# Editing a nanobody against a transcriptional regulator from Candidatus Marinimicrobia

Target, the regulator or possibly one domain of it: MKQPRLHPEILTVLSNYSNRTELEDFLLDLLTPNEIVEIGNRWELIKLLVDGVPQRVIAKQLGISLGKISRGARELKYGHDGFKKALQFILTQSKTNPA

Starting nanobody, numbered sequentially like the target rather than by an antibody scheme: QVQLVESGGGLVQPGRSLRLSCAASGYIGNIYLQAWYRQAPGKQRELVASITDSGSANYADSVKGRFTISRDNGKNTVYLQMNSLKPEDTAVYYCNVNISKYWGQGTQVTVSS

Computed backbone of the complex, before any changes:
């Protein structure tokens, strides 16, 4: 299967929000509750992988499959660099130690 | 046991430059993100600069255009080139690898006439 692409209008909309409440409203309308949980879990597992937490510990901590964690590790190393740049952004917004 | 060791700090006059280095004493594993933080007396520790394993760098607004983060070919050493130093840059500078995983002991930078 070829790599899927996001609809260009969705990218335009997402990149134009400056109000967090409006952005969240849009995402809550767009995504199912299950998808909302999955996005959160994926962000958390990426942070744990960068911190070097063993994959089986991540699986227990987040209650997710080793397959999802392994896929996350692949994207972190071989993906589009998007997770690492997002981590840079979050760390730059913090005025204290990362927690 | 891996330790991060900072070096290159010191006392300098305003307008001068310093180059900080941070090296690991052993195997770190996968390095995804390297960073420099600083903490001035009476202030919260703040992120100064970060660099991804692909070379993408980010900077705090207060240091943009004056500081440059870089890494060596082996990628075990990260540098912070600090130009046009100001008294406000006075702080202990800390090296960090992979968010909370590895931290250095810090090196003092003092900018004072």
């Amino acid at each position: 299967m070829k790599q899927p692409r996001l609809h260009p209008e969705i990218l335009t909309v997402l990149s134009n929000y400056s109000n967090r409440t409006e952005l969240e409203d849009f995402l809550l309308d767009l995504l199912t509750p299950n998808e909302i949980v999955e996005i959160g879990n994926r962000w958390e597992l990426i942070k744990l992988l960068v911190d070097g937490v063993p994959q089986r510990v991540i699986a227990k901590q987040l209650g997710i499959s080793l397959g999802k964690i392994s896929r996350g590790a692949r994207e972190l190393k071989y993906g589009h660099d998007g997770f690492k740049k997002a981590l840079q952004f979050i760390l730059t917004q913090s005025k204290t130690n990362p927690a | 046991q891996v330790q991060l060791v900072e070096s290159g700090g010191g006392l300098v006059q305003p307008g001068r430059s310093l180059r900080l280095s941070c090296a690991a004493s052993g195997y770190i594993g996968n390095i995804y993100l390297q960073a420099w933080y600083r903490q001035a007396p009476g202030k919260q520790r703040e992120l100064v600069a970060s660099i991804t394993d692909s070379g993408s760098a980010n900077y705090a607004d207060s240091v943009k255009g004056r500081f440059t983060i870089s890494r060596d070919n082996g990628k075990n050493t990260v540098y912070l080139q600090m130009n046009s130093l100001k008294p406000e840059d006075t702080a202990v500078y800390y090296c960090n690898v992979n968010i909370s995983k590895y931290w250095g002991q810090g090196t003092q930078v003092t900018v004072s006439s």

Every structure here was computed, and every binding outcome was judged from those modelled interfaces rather than measured.

## Round 1: D53V

The binder's D53, in CDR2, formed a salt bridge with target K84 while lying near the similarly charged target D81. Substituting valine greatly reduced predicted binding, and the starting design remained the parent sequence. The variant had no reliable docked position. Valine removed the repulsion but also the salt bridge, which was probably worth more.

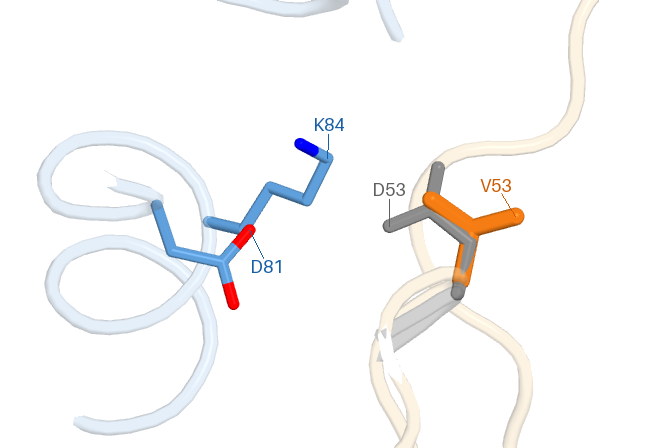
D53V near target D81 and K84, with the old side chain in gray, the new one in orange and target residues in blue. Each close-up shows one of several predicted models, with close polar atoms joined by dashes; the text goes by what most predictions agree on, which may be fewer bonds.

## Round 2: S50F + K101Y

In CDR2, S50 hydrogen-bonded to target Q88, and in CDR3, K101 rested against target D51. Predicted binding fell sharply, so neither edit was kept. No dependable complex emerged. Phenylalanine lacks serine's hydroxyl and tyrosine lacks lysine's positive charge, and either loss could have been responsible.

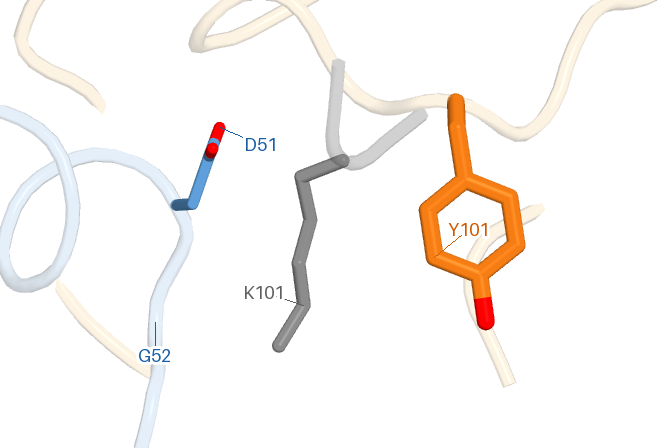
K101Y beside target D51 and G52, with the variant overlaid on the parent's pose.

## Round 3: S56N + S100E

The backbone of CDR2 residue S56 hydrogen-bonded to target Q88, while CDR3 residue S100 bonded to target D51 through both backbone and side chain. Together, the edits improved predicted binding and gave a new parent sequence.

N56 kept the backbone bond, added a side-chain bond to Q88 and lay against target K85. E100 retained only the backbone bond to D51 and brought a like charge close to it. The binder's I99 also gained a backbone bond to D51, and its L33 traded target L91 for L87. The longer reach of asparagine may have helped, but neither edit was tested alone.

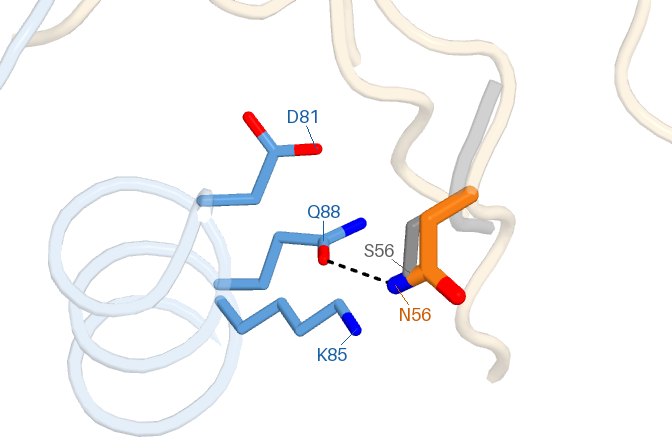
S56N with target D81, K85 and Q88.

## Round 4: S50N + S54Y

These CDR2 serines each made a hydrogen bond, S50 to target Q88 and S54 to target D81. The pair was discarded after a large reduction in predicted binding. The variant could not be placed with confidence. Both replacements can form hydrogen bonds, so their extra size or altered geometry may have been the difficulty.

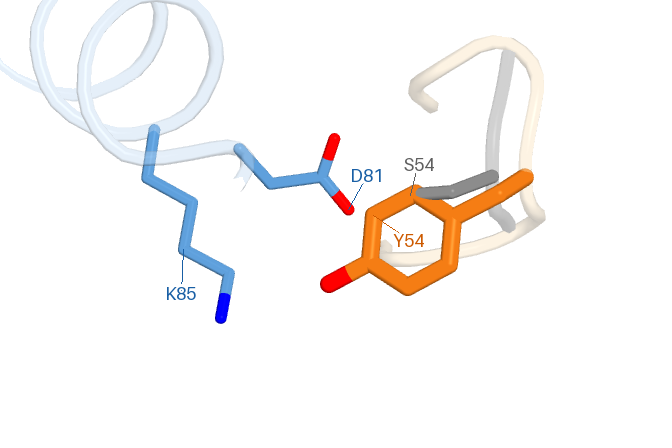
S54Y near target D81 and K85, superimposed on the parent's pose.

## Round 5: Y32F + N56Y

Y32, in CDR1, lay against target V50 and L76, while N56 touched target K85 and bonded to Q88. Predicted binding was essentially unchanged, and the parent sequence stood.

F32 preserved both hydrophobic contacts, suggesting that the ring mattered more than the hydroxyl. Y56 kept the K85 contact and the backbone bond to Q88 but lost the side-chain bond. New contacts elsewhere, including a bond from the binder's S50 backbone to Q88, may have compensated.

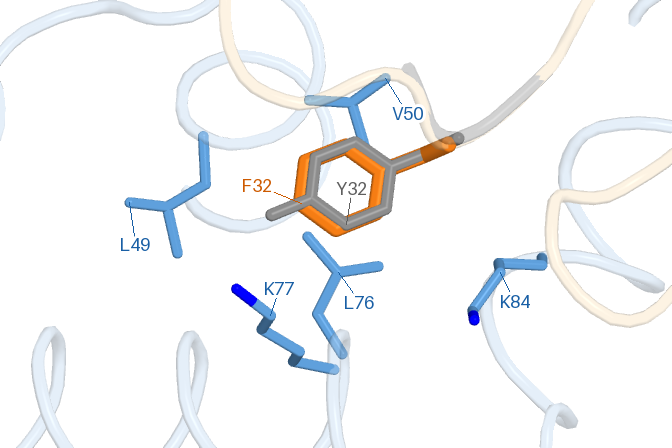
Y32F among target L49, V50, L76, K77 and K84.

## Round 6: Y32W + N98F

Both original residues touched target V50: Y32 also reached L76, and N98, in CDR3, hydrogen-bonded to the V50 backbone. These edits reduced predicted binding and were dropped.

The binder shifted on the target. W32 now met K84, L87 and L91, and F98 met L91 and T92, while the binder's L33, L47 and T52 each lost a contact. The two bulkier side chains may not have fitted together around V50.

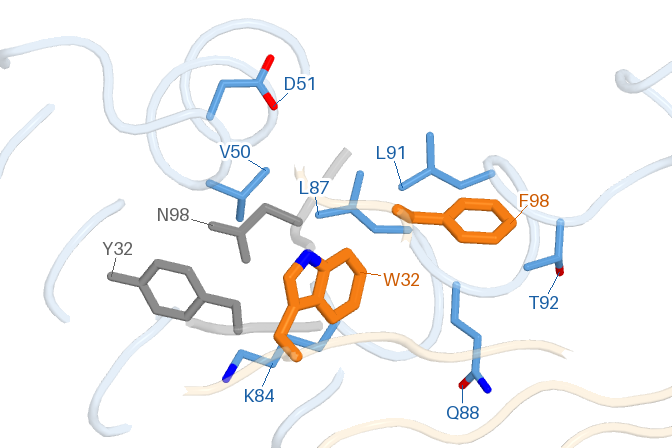
Y32W + N98F with target V50, D51, K84, L87, Q88, L91 and T92.

## Round 7: S50M + D53N

In the parent's CDR2, S50 bonded to target Q88 and D53 paired with target K84. Predicted binding was much reduced, leaving the parent sequence in place. No trustworthy pose was found. Asparagine preserves aspartate's shape without its charge, so the result was consistent with a need for the salt bridge, although methionine at position 50 could also have explained it.

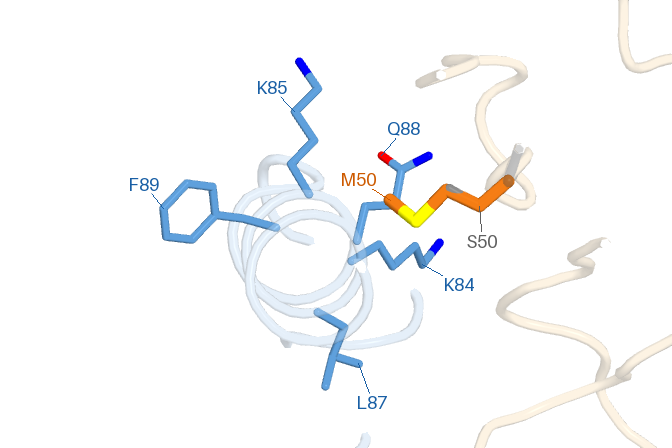
S50M near target K84, K85, L87, Q88 and F89, with the variant laid over the parent's pose.

## Round 8: Y32Q

This edit exchanged the CDR1 ring that contacted target V50 and L76 for a flexible amide. It reduced predicted binding and was not retained.

Q32 still touched V50, reached target K84 and hydrogen-bonded to the backbone of target L49, but it lost L76. The binder's I99 also lost its backbone bond to target D51. Despite further hydrogen bonds from the binder's R45 and N58, polar contacts apparently did not replace a ring on this hydrophobic patch.

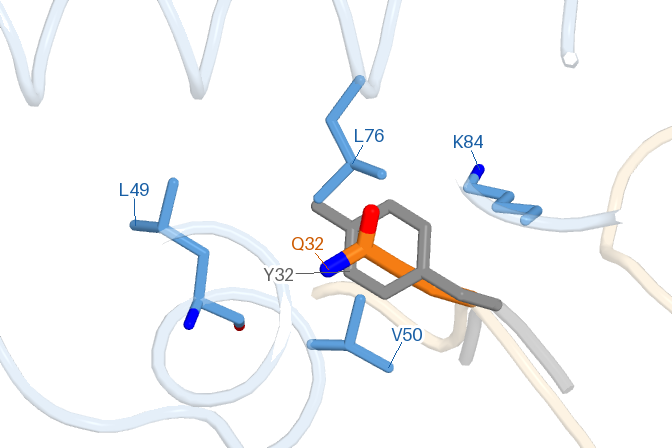
Y32Q with target L49, V50, L76 and K84.

## Round 9: S54H + N98Y

S54 in CDR2 bonded to target D81, and N98 in CDR3 bonded to the backbone of target V50. A steep drop in predicted binding ruled out the pair. The binder's placement became uncertain. Rings at either position had already accompanied losses, which suggested crowding, but always alongside another edit.

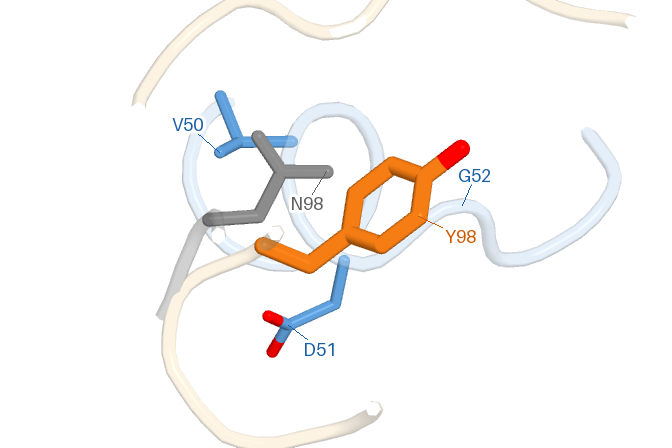
N98Y beside target V50, D51 and G52.

## Round 10: L33F + E100M

L33, in CDR1, touched target L87 and Q88, while E100, in CDR3, made a backbone bond to target D51 despite their like charges. Predicted binding was strongly reduced, and the parent sequence was retained. No reliable arrangement was available to explain the loss. Methionine would have removed the repulsion, but phenylalanine may have been too large against the target helix.

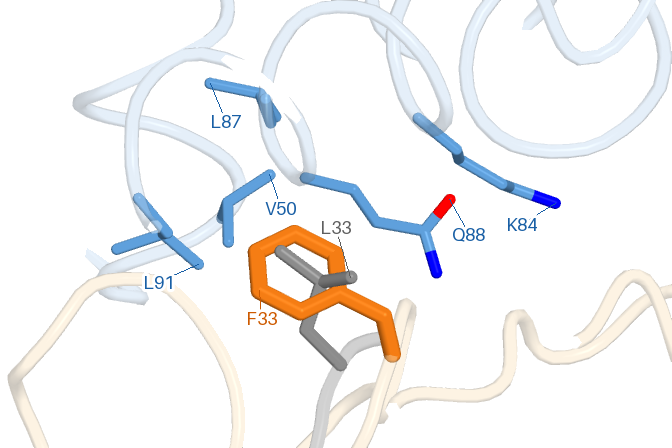
L33F among target V50, K84, L87, Q88 and L91.

## Round 11: I99T

The CDR3 residue I99 sat against target K47, V50, D51 and L87, with a backbone bond to D51. Threonine reduced predicted binding and was rejected. The variant's pose was uncertain, but a smaller, more polar side chain probably filled this partly hydrophobic site less well.

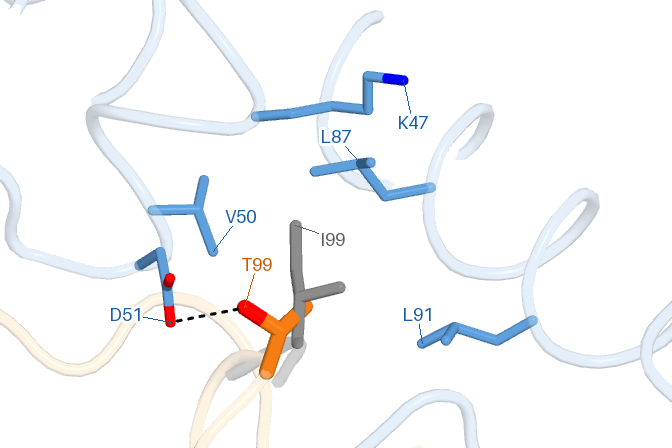
I99T with target K47, V50, D51, L87 and L91.

## Round 12: I51L + D53Y

Within CDR2, I51 only grazed target Q88, whereas D53 held the salt bridge to target K84. Predicted binding was far lower, and neither edit was carried forward. Again there was no confident placement. Loss of the charge seemed the likelier cause, since every neutral replacement of D53 had accompanied a large reduction, though I51L may have contributed.

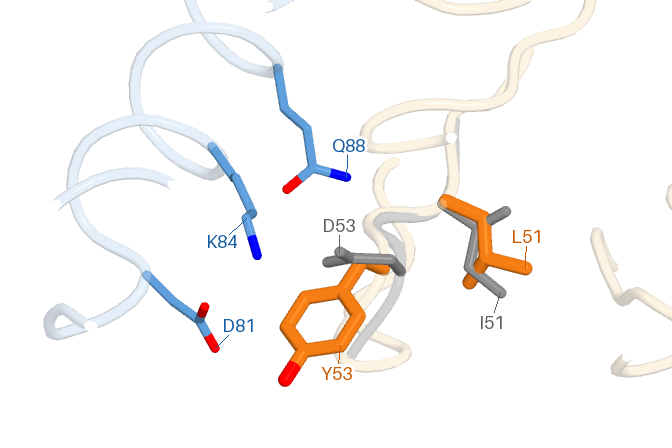
I51L + D53Y near target D81, K84 and Q88, overlaid on the parent's pose.

## Round 13: Q34M + I99L

Q34, in CDR1, had no consistent contact with the target, while I99 touched target K47, V50, D51 and L87. Predicted binding improved, and both edits entered the parent sequence.

M34 likewise made no consistent target contact. L99 kept the K47, D51 and L87 contacts and the backbone bond, but lost V50. The binder's Y32 gained target K84 and its N58 gained target Q88, which its L33 lost. Leucine preserved the hydrophobic bulk that threonine lacked, but the contacts did not clearly explain the gain or reveal which edit produced it.

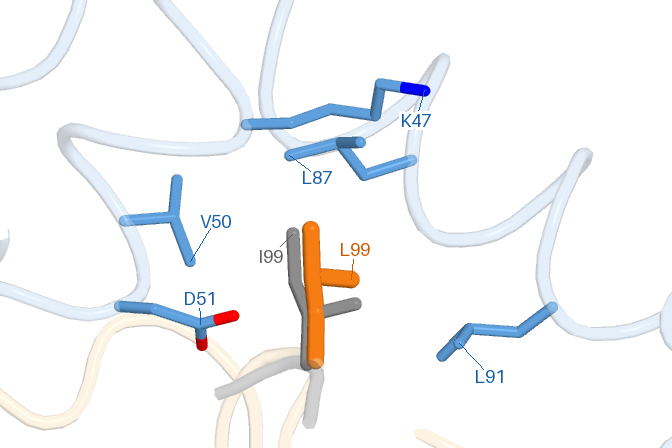
I99L with target K47, V50, D51, L87 and L91.

## Round 14: N98G

N98 lay against target V50 and hydrogen-bonded to its backbone. Removing this CDR3 side chain improved predicted binding, and the variant became the parent sequence.

G98 only brushed target V50 and D51. In CDR1, however, Y27 gained a hydrogen bond to the target G52 backbone, Y32 reached target K77, and L33 moved from target L87 to Q88. The binder's E100 no longer sat close to the charge of D51. Glycine's small size and flexibility may have let the loops settle, which would also fit the losses seen with rings here.

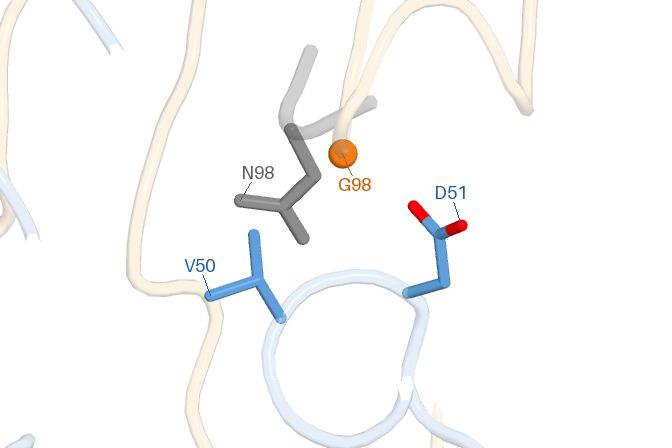
N98G beside target V50 and D51.

## Round 15: G29S + T52S

G29, in CDR1, made no lasting target contact, and T52, in CDR2, touched target K84 and Q88. With predicted binding about the same, the parent sequence was kept.

S29 also lacked a lasting contact, and S52, a methyl group smaller than threonine, touched only K84. The binder's Y27 lost its bonds to the target V50 and G52 backbones and its N58 lost Q88, while its L33 gained V50. The contacts did not explain why these losses cost so little.

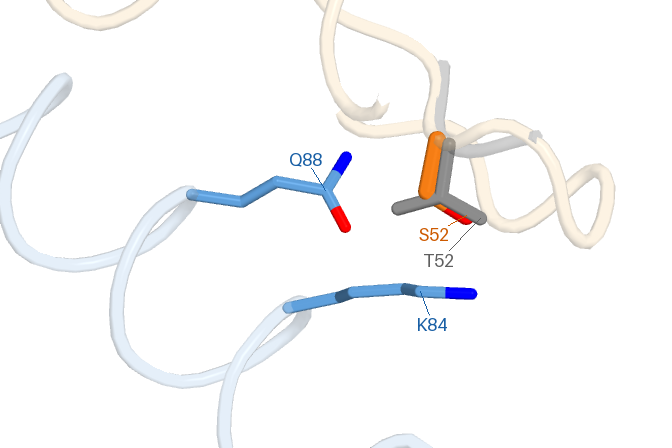
T52S with target K84 and Q88.

## Round 16: A57T

A57, in CDR2, made only marginal contact with target Q88. Threonine left predicted binding largely unchanged and was not adopted. T57 was equally peripheral, which probably explained the tolerance, although the neighbouring N56 exchanged its side-chain bond to Q88 for one to target D81.

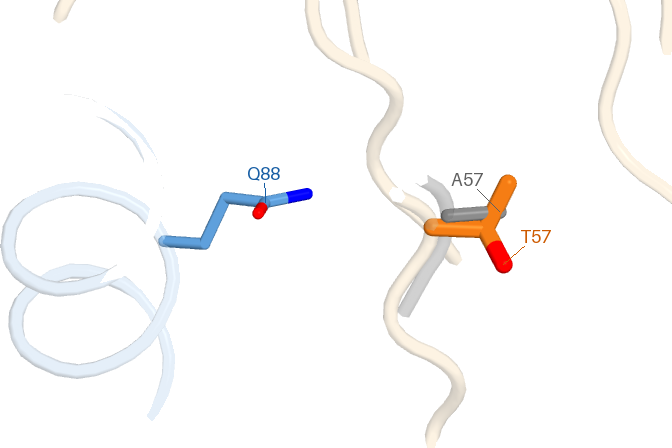
A57T beside target Q88.

## What the predictions favor

The best design came from round 14 and carried Q34M + S56N + N98G + I99L + S100E. Its predicted binding was greatly improved over the start, although its modelled interface was only moderately confident.

Final sequence: QVQLVESGGGLVQPGRSLRLSCAASGYIGNIYLMAWYRQAPGKQRELVASITDSGNANYADSVKGRFTISRDNGKNTVYLQMNSLKPEDTAVYYCNVGLEKYWGQGTQVTVSS

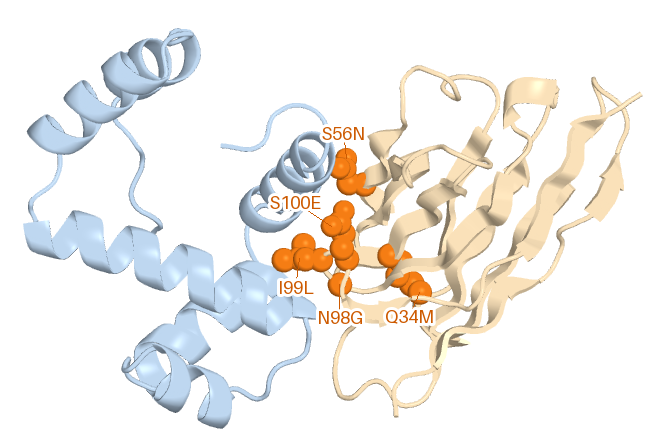
The final complex, with the target in pale blue, the binder in pale orange and side chains differing from the start as orange spheres.

Along the target's K84–Q88 helix and the nearby loop residue D81, the predictions favored compact polar side chains in CDR2. The clearest preference was for the binder's D53, whose negative charge paired with K84. Its S54 bonded to D81 and K84, and its S50 and N56 to Q88. Larger residues at 50 or 54 always accompanied large losses, though never as single edits, whereas 52, 56 and 57 appeared more tolerant.

The target's hydrophobic surfaces favored a tyrosine or phenylalanine ring at binder position 32, against V50 and L76, and leucine or isoleucine at 99, among K47, V50, L87 and L91. Glycine was preferred at 98. At the edges, the binder's Y27 bonded to the target V50 and G52 backbones, its K101 met D51, and its E100 finally touched L91 and bonded to S94.

The predictions argued most directly against removing the charge at 53 or placing polar side chains at 32 or 99. On the weaker evidence of paired edits, they also discouraged added bulk at 32, 33, 50, 54 and 98.